Mutating a minibinder against a cytochrome b5 heme-binding domain-containing protein

The target is a cytochrome b5 heme-binding domain-containing protein from leotiomyceta.

Target sequence: MSLIRMMIGVDGGKCYVAIKGKVYDVTGNKAYQPGGSYHVFAGKDASRALGKTSTKPEDVQADWSDLDDKEKGVLEDWVTFFSKRYNIVGVVEGATNLG

Starting binder sequence: FRETLEKFIFRVLGLSESDVEDVADEVMDLVEEVEKVIKGEGVSKGEIEKAYKEMEKKILKIIKKFKPGKSKKEQKRMAATLAWQVRLMIDAYQ

Here is the predicted structure of the unmutated complex.
């Protein structure tokens, strides 16, 4: 089992989602497991996708520089929500999408 | 949950502070309805998807009440956006 597969919830492994430089532990949430509605985010940076309100694979990326003011606000609200709901297990050192 | 919901309502609909609270009251009732379905014993994936689709339809009715001057296309877009956001929040606690 590769480290990537362990980070995306395969076979009961850990599942992480990165948002604005923070890594959230969403392990155990079936929605992020294979077949789940948000599995596309598993092991990935979901910053752009959350601001865009999108599950399109091309939107699952760290670069949110093209979001408008409303979308940036939405992304900020998601950071607050995820920080309250899930454990932060790390930060992305040298991240350029913090703010 | 409610605090984040009010922020999404404000950003999607652009209502007054008091109207945001009124919409949030109505949406929280829908959240409780969906949570009862999801927590039901033996519930199928199809029943869960139906519950979320019904939630979106009811959100659209709320939006039509508070934003009657928006086009039908815009009202549907607003409803789809808010329903997506609410669903992710509900799923986060399942």

All structures and binding outcomes here are computed predictions, and none has been checked by experiment.

Design 1. The starting binder takes Lys7 to His in helix 1 and Leu88 to Ile in helix 4. Lys7 rests against target Asp77, while Leu88 sits among target Tyr38, Trp78 and Phe82, with a backbone hydrogen bond to Tyr38. The binder bearing both mutations is predicted to stick about as well as its parent. His7 adds a hydrogen bond to Asp77, but Ile88 loses Phe82 and the backbone bond, and binder Trp84 slips off target Ser54 and Trp78. Gain and losses may cancel, and the starting binder remains the parent.

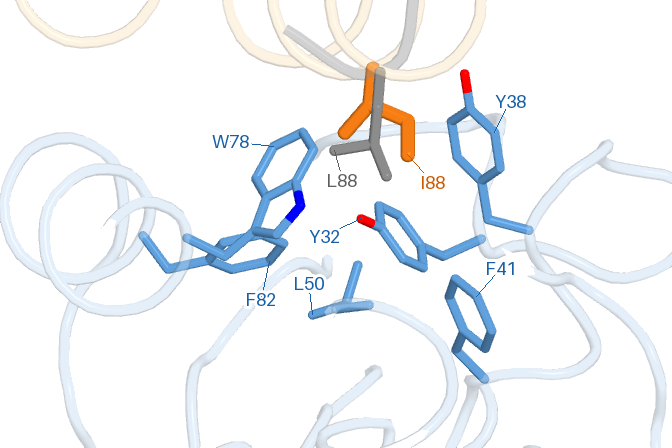
Leu88 to Ile, with the old side chain gray, the new one orange, and target residues including Tyr38, Trp78 and Phe82 blue. Dashes in these pictures mark polar contacts in a single prediction; the description keeps to bonds found in a majority of the models.

Design 2. Leu88 to Met, at that same aromatic cluster, comes with Ser16 to Asn in a loop and Val31 to Ile in helix 2, both off the interface. With these mutations, the binder is expected to bind more avidly. Met88 keeps the leucine's contacts and also reaches target Phe41 and Leu50, while Asn16 and Ile31 stay clear. The longer, flexible side chain plausibly fills the pocket better, although its effect is not isolated. This becomes the parent.

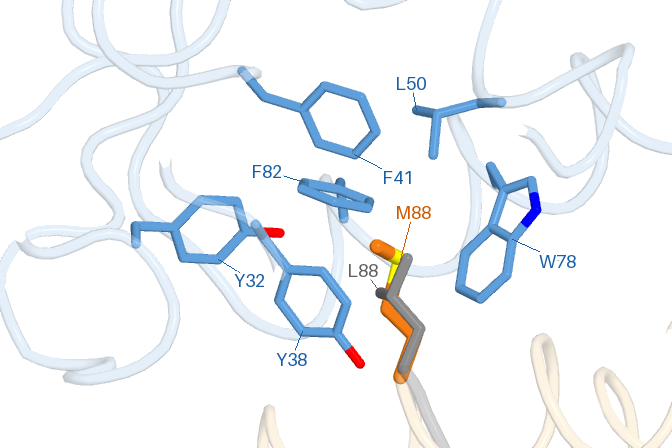
Leu88 to Met among target Tyr32, Tyr38, Phe41, Leu50, Trp78 and Phe82.

Design 3. The mutations are Arg11 to Gln in helix 1 and Arg87 to Met in helix 4. Arg11 lies along target Gly73, Val74 and Asp77, hydrogen bonding to the Gly73 backbone and forming a salt bridge with Asp77. Arg87 only grazes target Ser37 and Tyr38. Adding the pair should make predicted binding much weaker. Gln11 hydrogen bonds to Gly73 and Asp77 but packs less and has no charge, and Met87 stays marginal. Losing the arginines' charge or reach may be the cause, even though binder Lys7 takes up a salt bridge with Asp77.

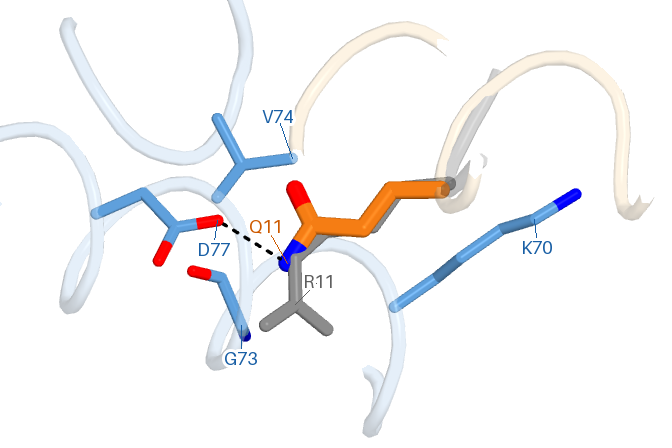
Arg11 to Gln beside target Lys70, Gly73, Val74 and Asp77.

Design 4. Glu54 to Lys, away from the target in helix 3, accompanies Trp84 to Leu in helix 4. Trp84 spreads over target Leu50, Thr53, Thr55 and Trp78. The computed affinity exceeds that of the parent. Leu84 touches only Thr53, Lys54 has no steady partner, and Met88 loses target Phe41, Phe82 and its backbone bond. Binder Gln85, however, now packs against Thr53 and hydrogen bonds to it. Removing the bulky indole may let the helix settle differently, though the charge reversal could also contribute. Both mutations carry forward.

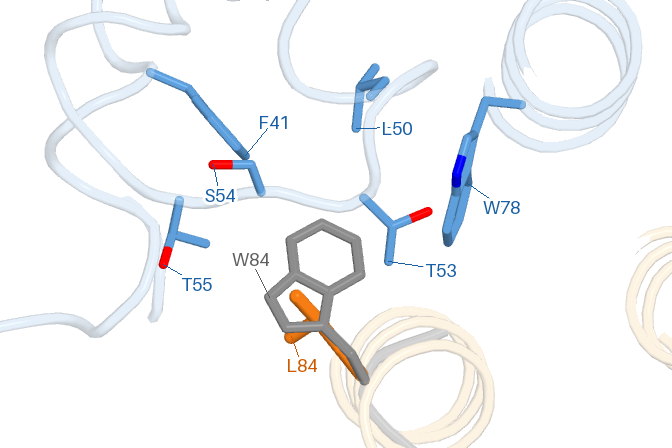
Trp84 to Leu near target Leu50, Thr53, Ser54, Thr55 and Trp78.

Design 5. Phe1 to Tyr alters the binder's N-terminus, and Val12 to Ile alters helix 1. The old residues just brush target Phe81 and Lys70, respectively. This variant is predicted to leave the binder less able to bind. Neither replacement holds a steady contact, but such faint losses do not readily explain the result.

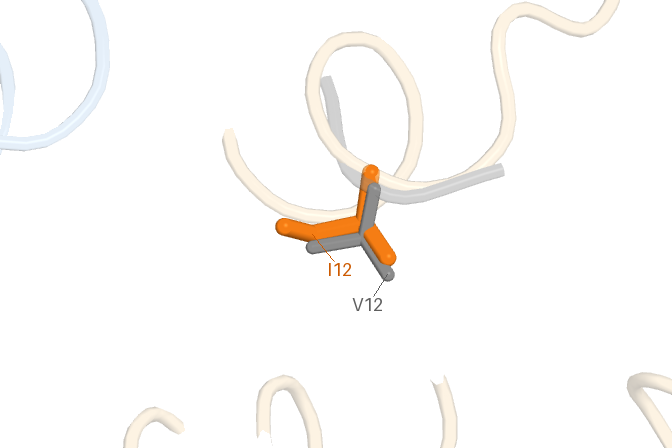
Val12 to Ile, with no target residue near enough to draw.

Design 6. Helix 4 takes Gln85 to Tyr and Tyr93 to Leu. Gln85 bonds to target Thr53 and leans on Trp78, while Tyr93 lies against target Phe81 and Arg85. In the prediction, the binder bearing these mutations sticks far worse than the parent. Leu93 keeps both partners and adds a backbone bond to Arg85, but Tyr85 loses Thr53, and binder Thr4 and Phe8 shed contacts. The lost polar anchor and a loosened helix 1 are plausible causes.

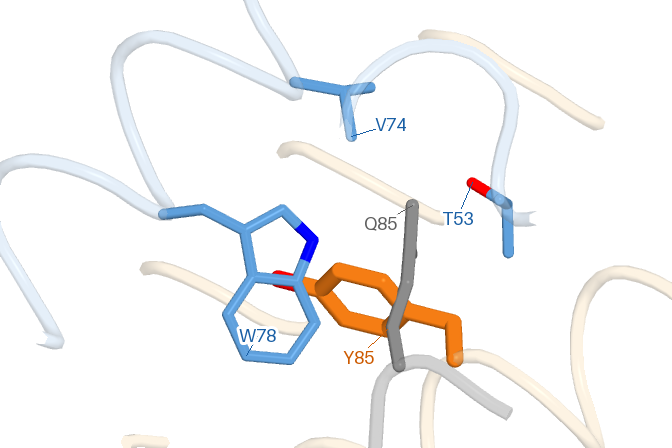
Gln85 to Tyr beside target Thr53, Val74 and Trp78.

Design 7. Thr4 to Phe in helix 1 is paired with Asp91 to Gln in helix 4. Thr4 touches target Phe81. Asp91 packs against and hydrogen bonds to target Tyr38, with a backbone bond to target Asn29. With these mutations, the modelled binder may well bind less avidly. Phe4 additionally reaches target Thr80 and Lys84, and Gln91 keeps the aspartate's interactions, so the contacts do not explain the decline.

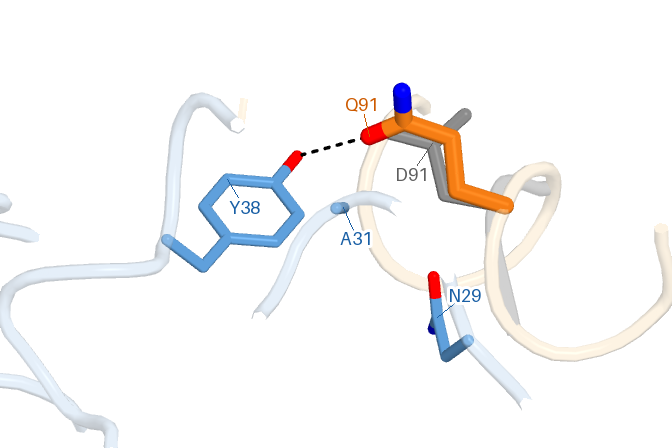
Asp91 to Gln near target Asn29, Ala31 and Tyr38.

Design 8. Met88 to Val and Met89 to Leu change neighbors in helix 4. Met88 contacts target Tyr38, Leu50 and Trp78, and Met89 contacts target Trp78 and Phe81. Adding both is expected to make binding much weaker. Leu89 keeps its partners, whereas Val88 regains the backbone bond to Tyr38 but falls short of Leu50. Binder Phe8 also loses target Val74. Short, beta-branched valine may underfill the pocket, though Leu89 could share the blame.

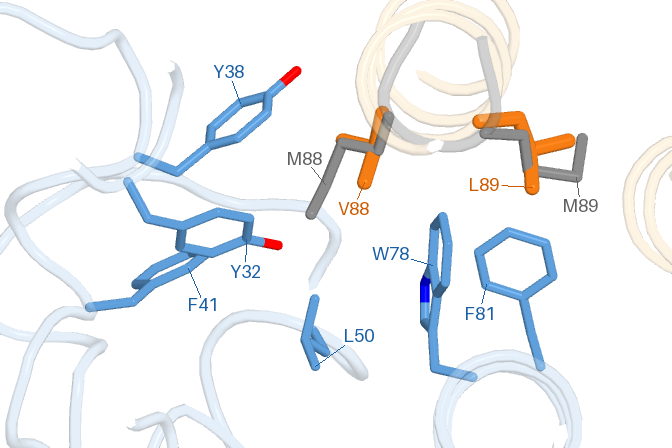
Met88 to Val and Met89 to Leu among target Tyr38, Leu50, Trp78 and Phe81.

Design 9. Helix 1 takes Glu3 to Gln, Phe8 to Ala and Arg11 to Lys. Glu3 skims target Lys84, Phe8 covers target Val74, Asp77 and Trp78, and Arg11 spans target Gly73, Val74 and Asp77. The predicted affinity trails the parent's by a wide margin. Lys11 preserves the salt bridge and hydrogen bond, but Gln3 and Ala8 make no lasting contact, and binder Met89 loses Trp78. The gap left by the phenyl ring is the likeliest cause, though it is not tested alone.

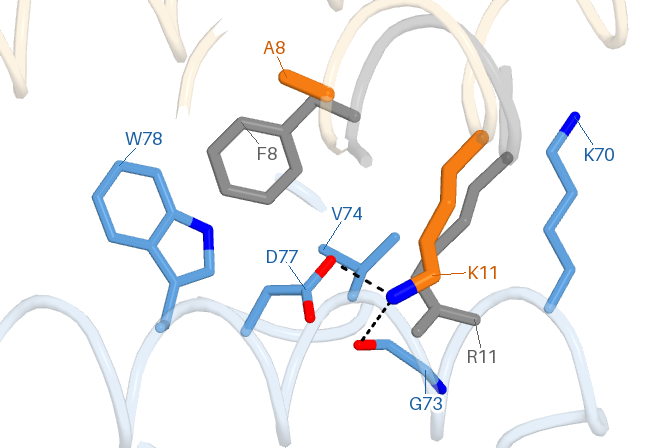
Arg11 to Lys and Phe8 to Ala facing target Gly73, Val74, Asp77 and Trp78.

Design 10. Lys54 to Glu, Leu84 to Trp and Met88 to Leu bring back three starting residues. Lys54 is off the interface, Leu84 touches target Thr53, and Met88 touches target Tyr38, Leu50 and Trp78. The variant is predicted to be less able to bind. Trp84 regains its broad footprint, Leu88 trades Leu50 for target Phe82 and a backbone bond, and binder Gln85 loses Thr53. As in design 4, tryptophan appears to compete with the Gln85 contact.

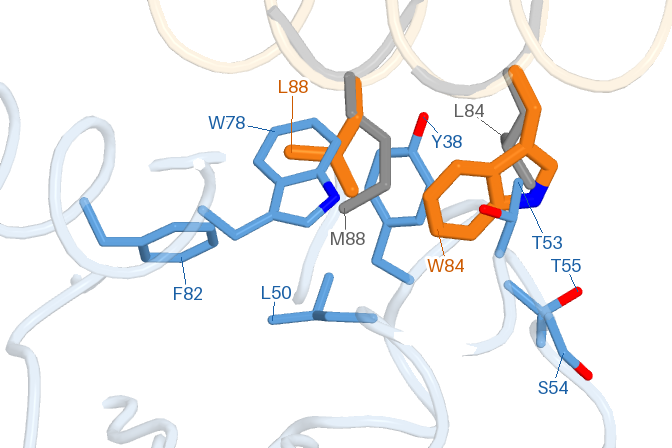
Met88 to Leu and Leu84 to Trp near target Tyr38, Leu50, Thr53, Trp78 and Phe82.

Design 11. Helix 4 takes Arg87 to Phe and Asp91 to Glu. Arg87 grazes target Ser37 and Tyr38, and Asp91 bonds to target Asn29 and Tyr38. The binder bearing this pair is computed to stick worse than the parent. Phe87 remains peripheral, while Glu91 touches Tyr38 but loses both hydrogen bonds. Glutamate keeps the charge, so its extra methylene may spoil the geometry. The loss of Arg87 could also matter.

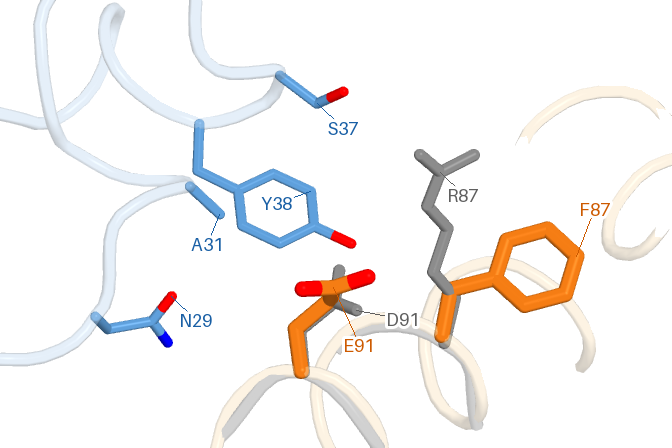
Asp91 to Glu and Arg87 to Phe beside target Asn29, Ala31, Ser37 and Tyr38.

Design 12. Phe1 to Met is combined with Met89 to Ile. Phe1 only brushes target Phe81, while Met89 lies against target Trp78 and Phe81. With these mutations, the binder is predicted to bind more avidly. Met1 has no steady contact and Ile89 retains only Phe81, so the contacts leave the gain unexplained. One possibility is that the less flexible isoleucine costs less to hold in place. This becomes the parent.

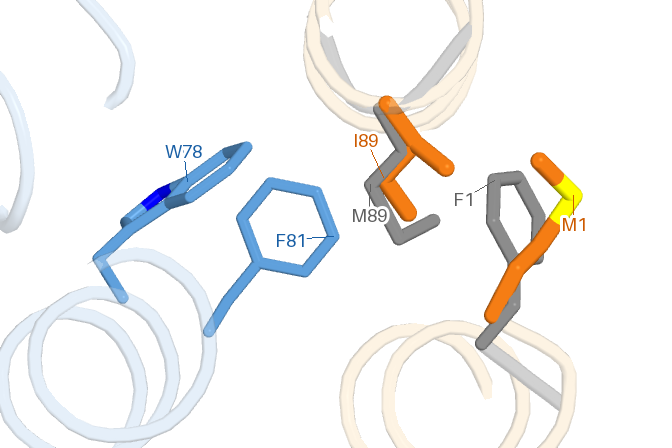
Met89 to Ile and Phe1 to Met with target Trp78 and Phe81.

Design 13. The mutations are Arg11 to Lys and Leu84 to Ile. Arg11 engages target Gly73, Val74 and Asp77, and Leu84 touches target Thr53. Adding them should leave predicted binding about the same. Lys11 loses the bond to the Gly73 backbone but keeps the salt bridge, and Ile84 still meets Thr53. A positive charge and a medium hydrophobic side chain seem sufficient at these respective sites. The parent is unchanged.

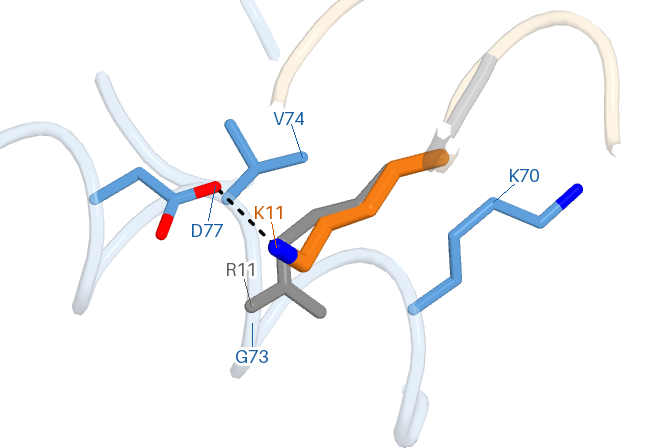
Arg11 to Lys beside target Lys70, Gly73, Val74 and Asp77.

Design 14. Phe8 to Leu comes with Leu84 to Phe. Phe8 covers target Val74, Asp77 and Trp78, and Leu84 meets target Thr53. The computed affinity roughly equals the parent's. Leu8 keeps all three partners, suggesting that hydrophobic bulk matters more here than aromaticity. Phe84 adds target Tyr38 and Thr55, perhaps offsetting the loss of binder Arg11's hydrogen bond to target Gly73. Neither mutation is kept.

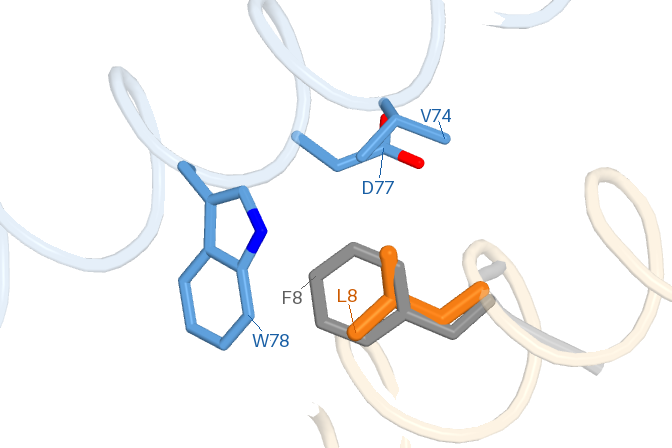
Phe8 to Leu against target Val74, Asp77 and Trp78.

Design 15. Phe8 to Glu and Arg11 to Tyr replace the helix 1 pair that covers target Gly73, Val74, Asp77 and Trp78. This variant is expected to leave the binder far less able to bind. Glu8 loses the packing and puts a negative charge near Asp77, while Tyr11 touches Gly73 and Val74 without a salt bridge. Repulsion probably replaces attraction at this patch.

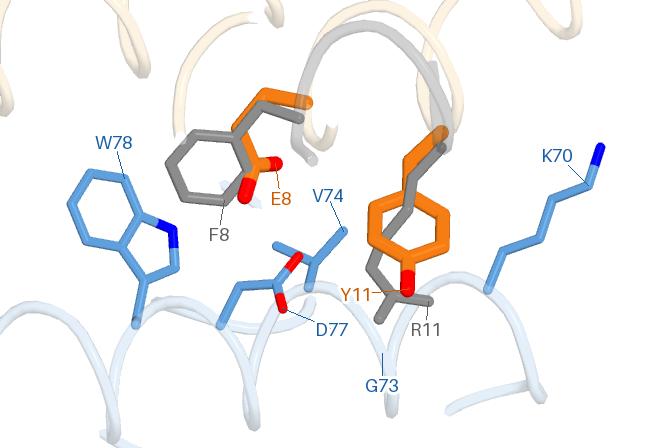
Arg11 to Tyr and Phe8 to Glu facing target Gly73, Val74, Asp77 and Trp78.

Design 16. Helix 4 takes Met88 to Pro and Ile89 to Met. Met88 sits among target Tyr38, Leu50 and Trp78, and Ile89 touches target Phe81. The binder bearing both is predicted to stick worse than the parent. Met89 recovers Trp78, but Pro88 misses Leu50, and binder Arg11 and Gln85 lose contacts. Proline is short and may distort the helix, and undoing part of design 12 may also cost something.

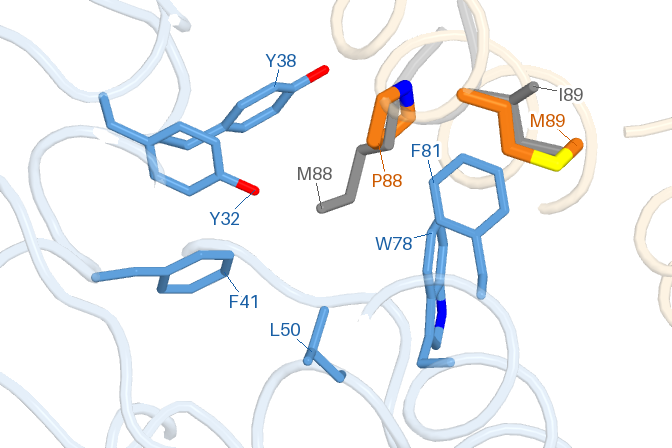
Met88 to Pro and Ile89 to Met among target Tyr38, Leu50, Trp78 and Phe81.

Design 17. Ala92 to Ser and Tyr93 to Trp sit at the end of helix 4. Both old residues touch target Phe81. Ala92 also makes a backbone bond to target Arg85, against which Tyr93 packs. With these mutations, the modelled binder may well bind much as before. Ser92 keeps the alanine's contacts, and Trp93 retains only Arg85. This end appears to tolerate a small residue followed by an aromatic one. The parent stays.

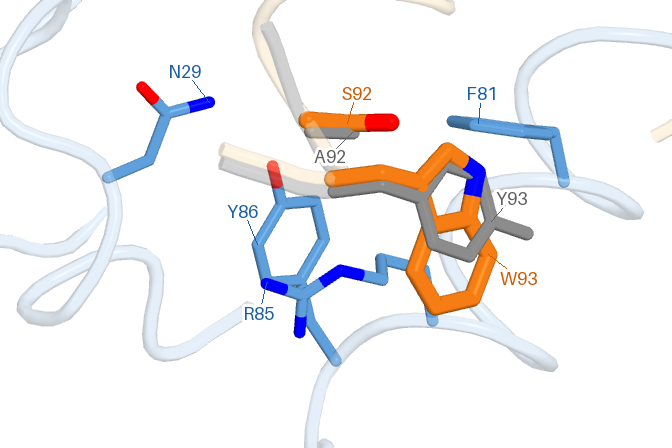
Ala92 to Ser and Tyr93 to Trp near target Asn29, Phe81, Arg85 and Tyr86.

The best overall is design 12, which has a confidently modelled interface and is predicted to bind far better than the starting binder. It carries Phe1 to Met, Ser16 to Asn, Val31 to Ile, Glu54 to Lys, Trp84 to Leu, Leu88 to Met and Met89 to Ile.

Final binder sequence: MRETLEKFIFRVLGLNESDVEDVADEVMDLIEEVEKVIKGEGVSKGEIEKAYKKMEKKILKIIKKFKPGKSKKEQKRMAATLALQVRMIIDAYQ

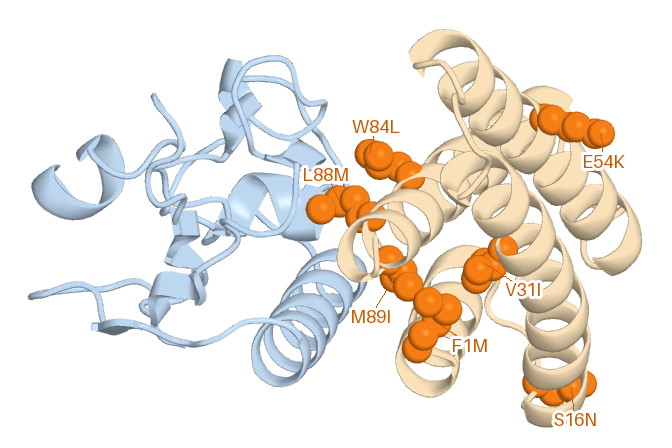
The final complex, with the target pale blue, the binder pale orange and the side chains that differ from the start as orange spheres.

The predictions favor a binder that covers target Trp78 and Phe81 with helices 1 and 4 and surrounds them with polar anchors. Because mutations always come in groups, each preference is an inference. On helix 1, the favored residues are a sizable hydrophobe at position 8 (Phe or Leu) and a cation at 11 (Arg or Lys) facing target Asp77. On helix 4, they are Met88 reaching target Leu50, Gln85 bonding to target Thr53, Ile89 against target Phe81, and Asp91 bonding to target Asn29 and Tyr38. Binder position 84 accepts Leu, Ile or Phe, 92 a small residue, and 93 an aromatic one.

The predictions disfavor designs with Ala or Glu at 8, a neutral residue at 11, Trp at 84, Tyr at 85, Val or Pro at 88, or a longer side chain at 91. More contacts alone do not reliably improve predicted binding.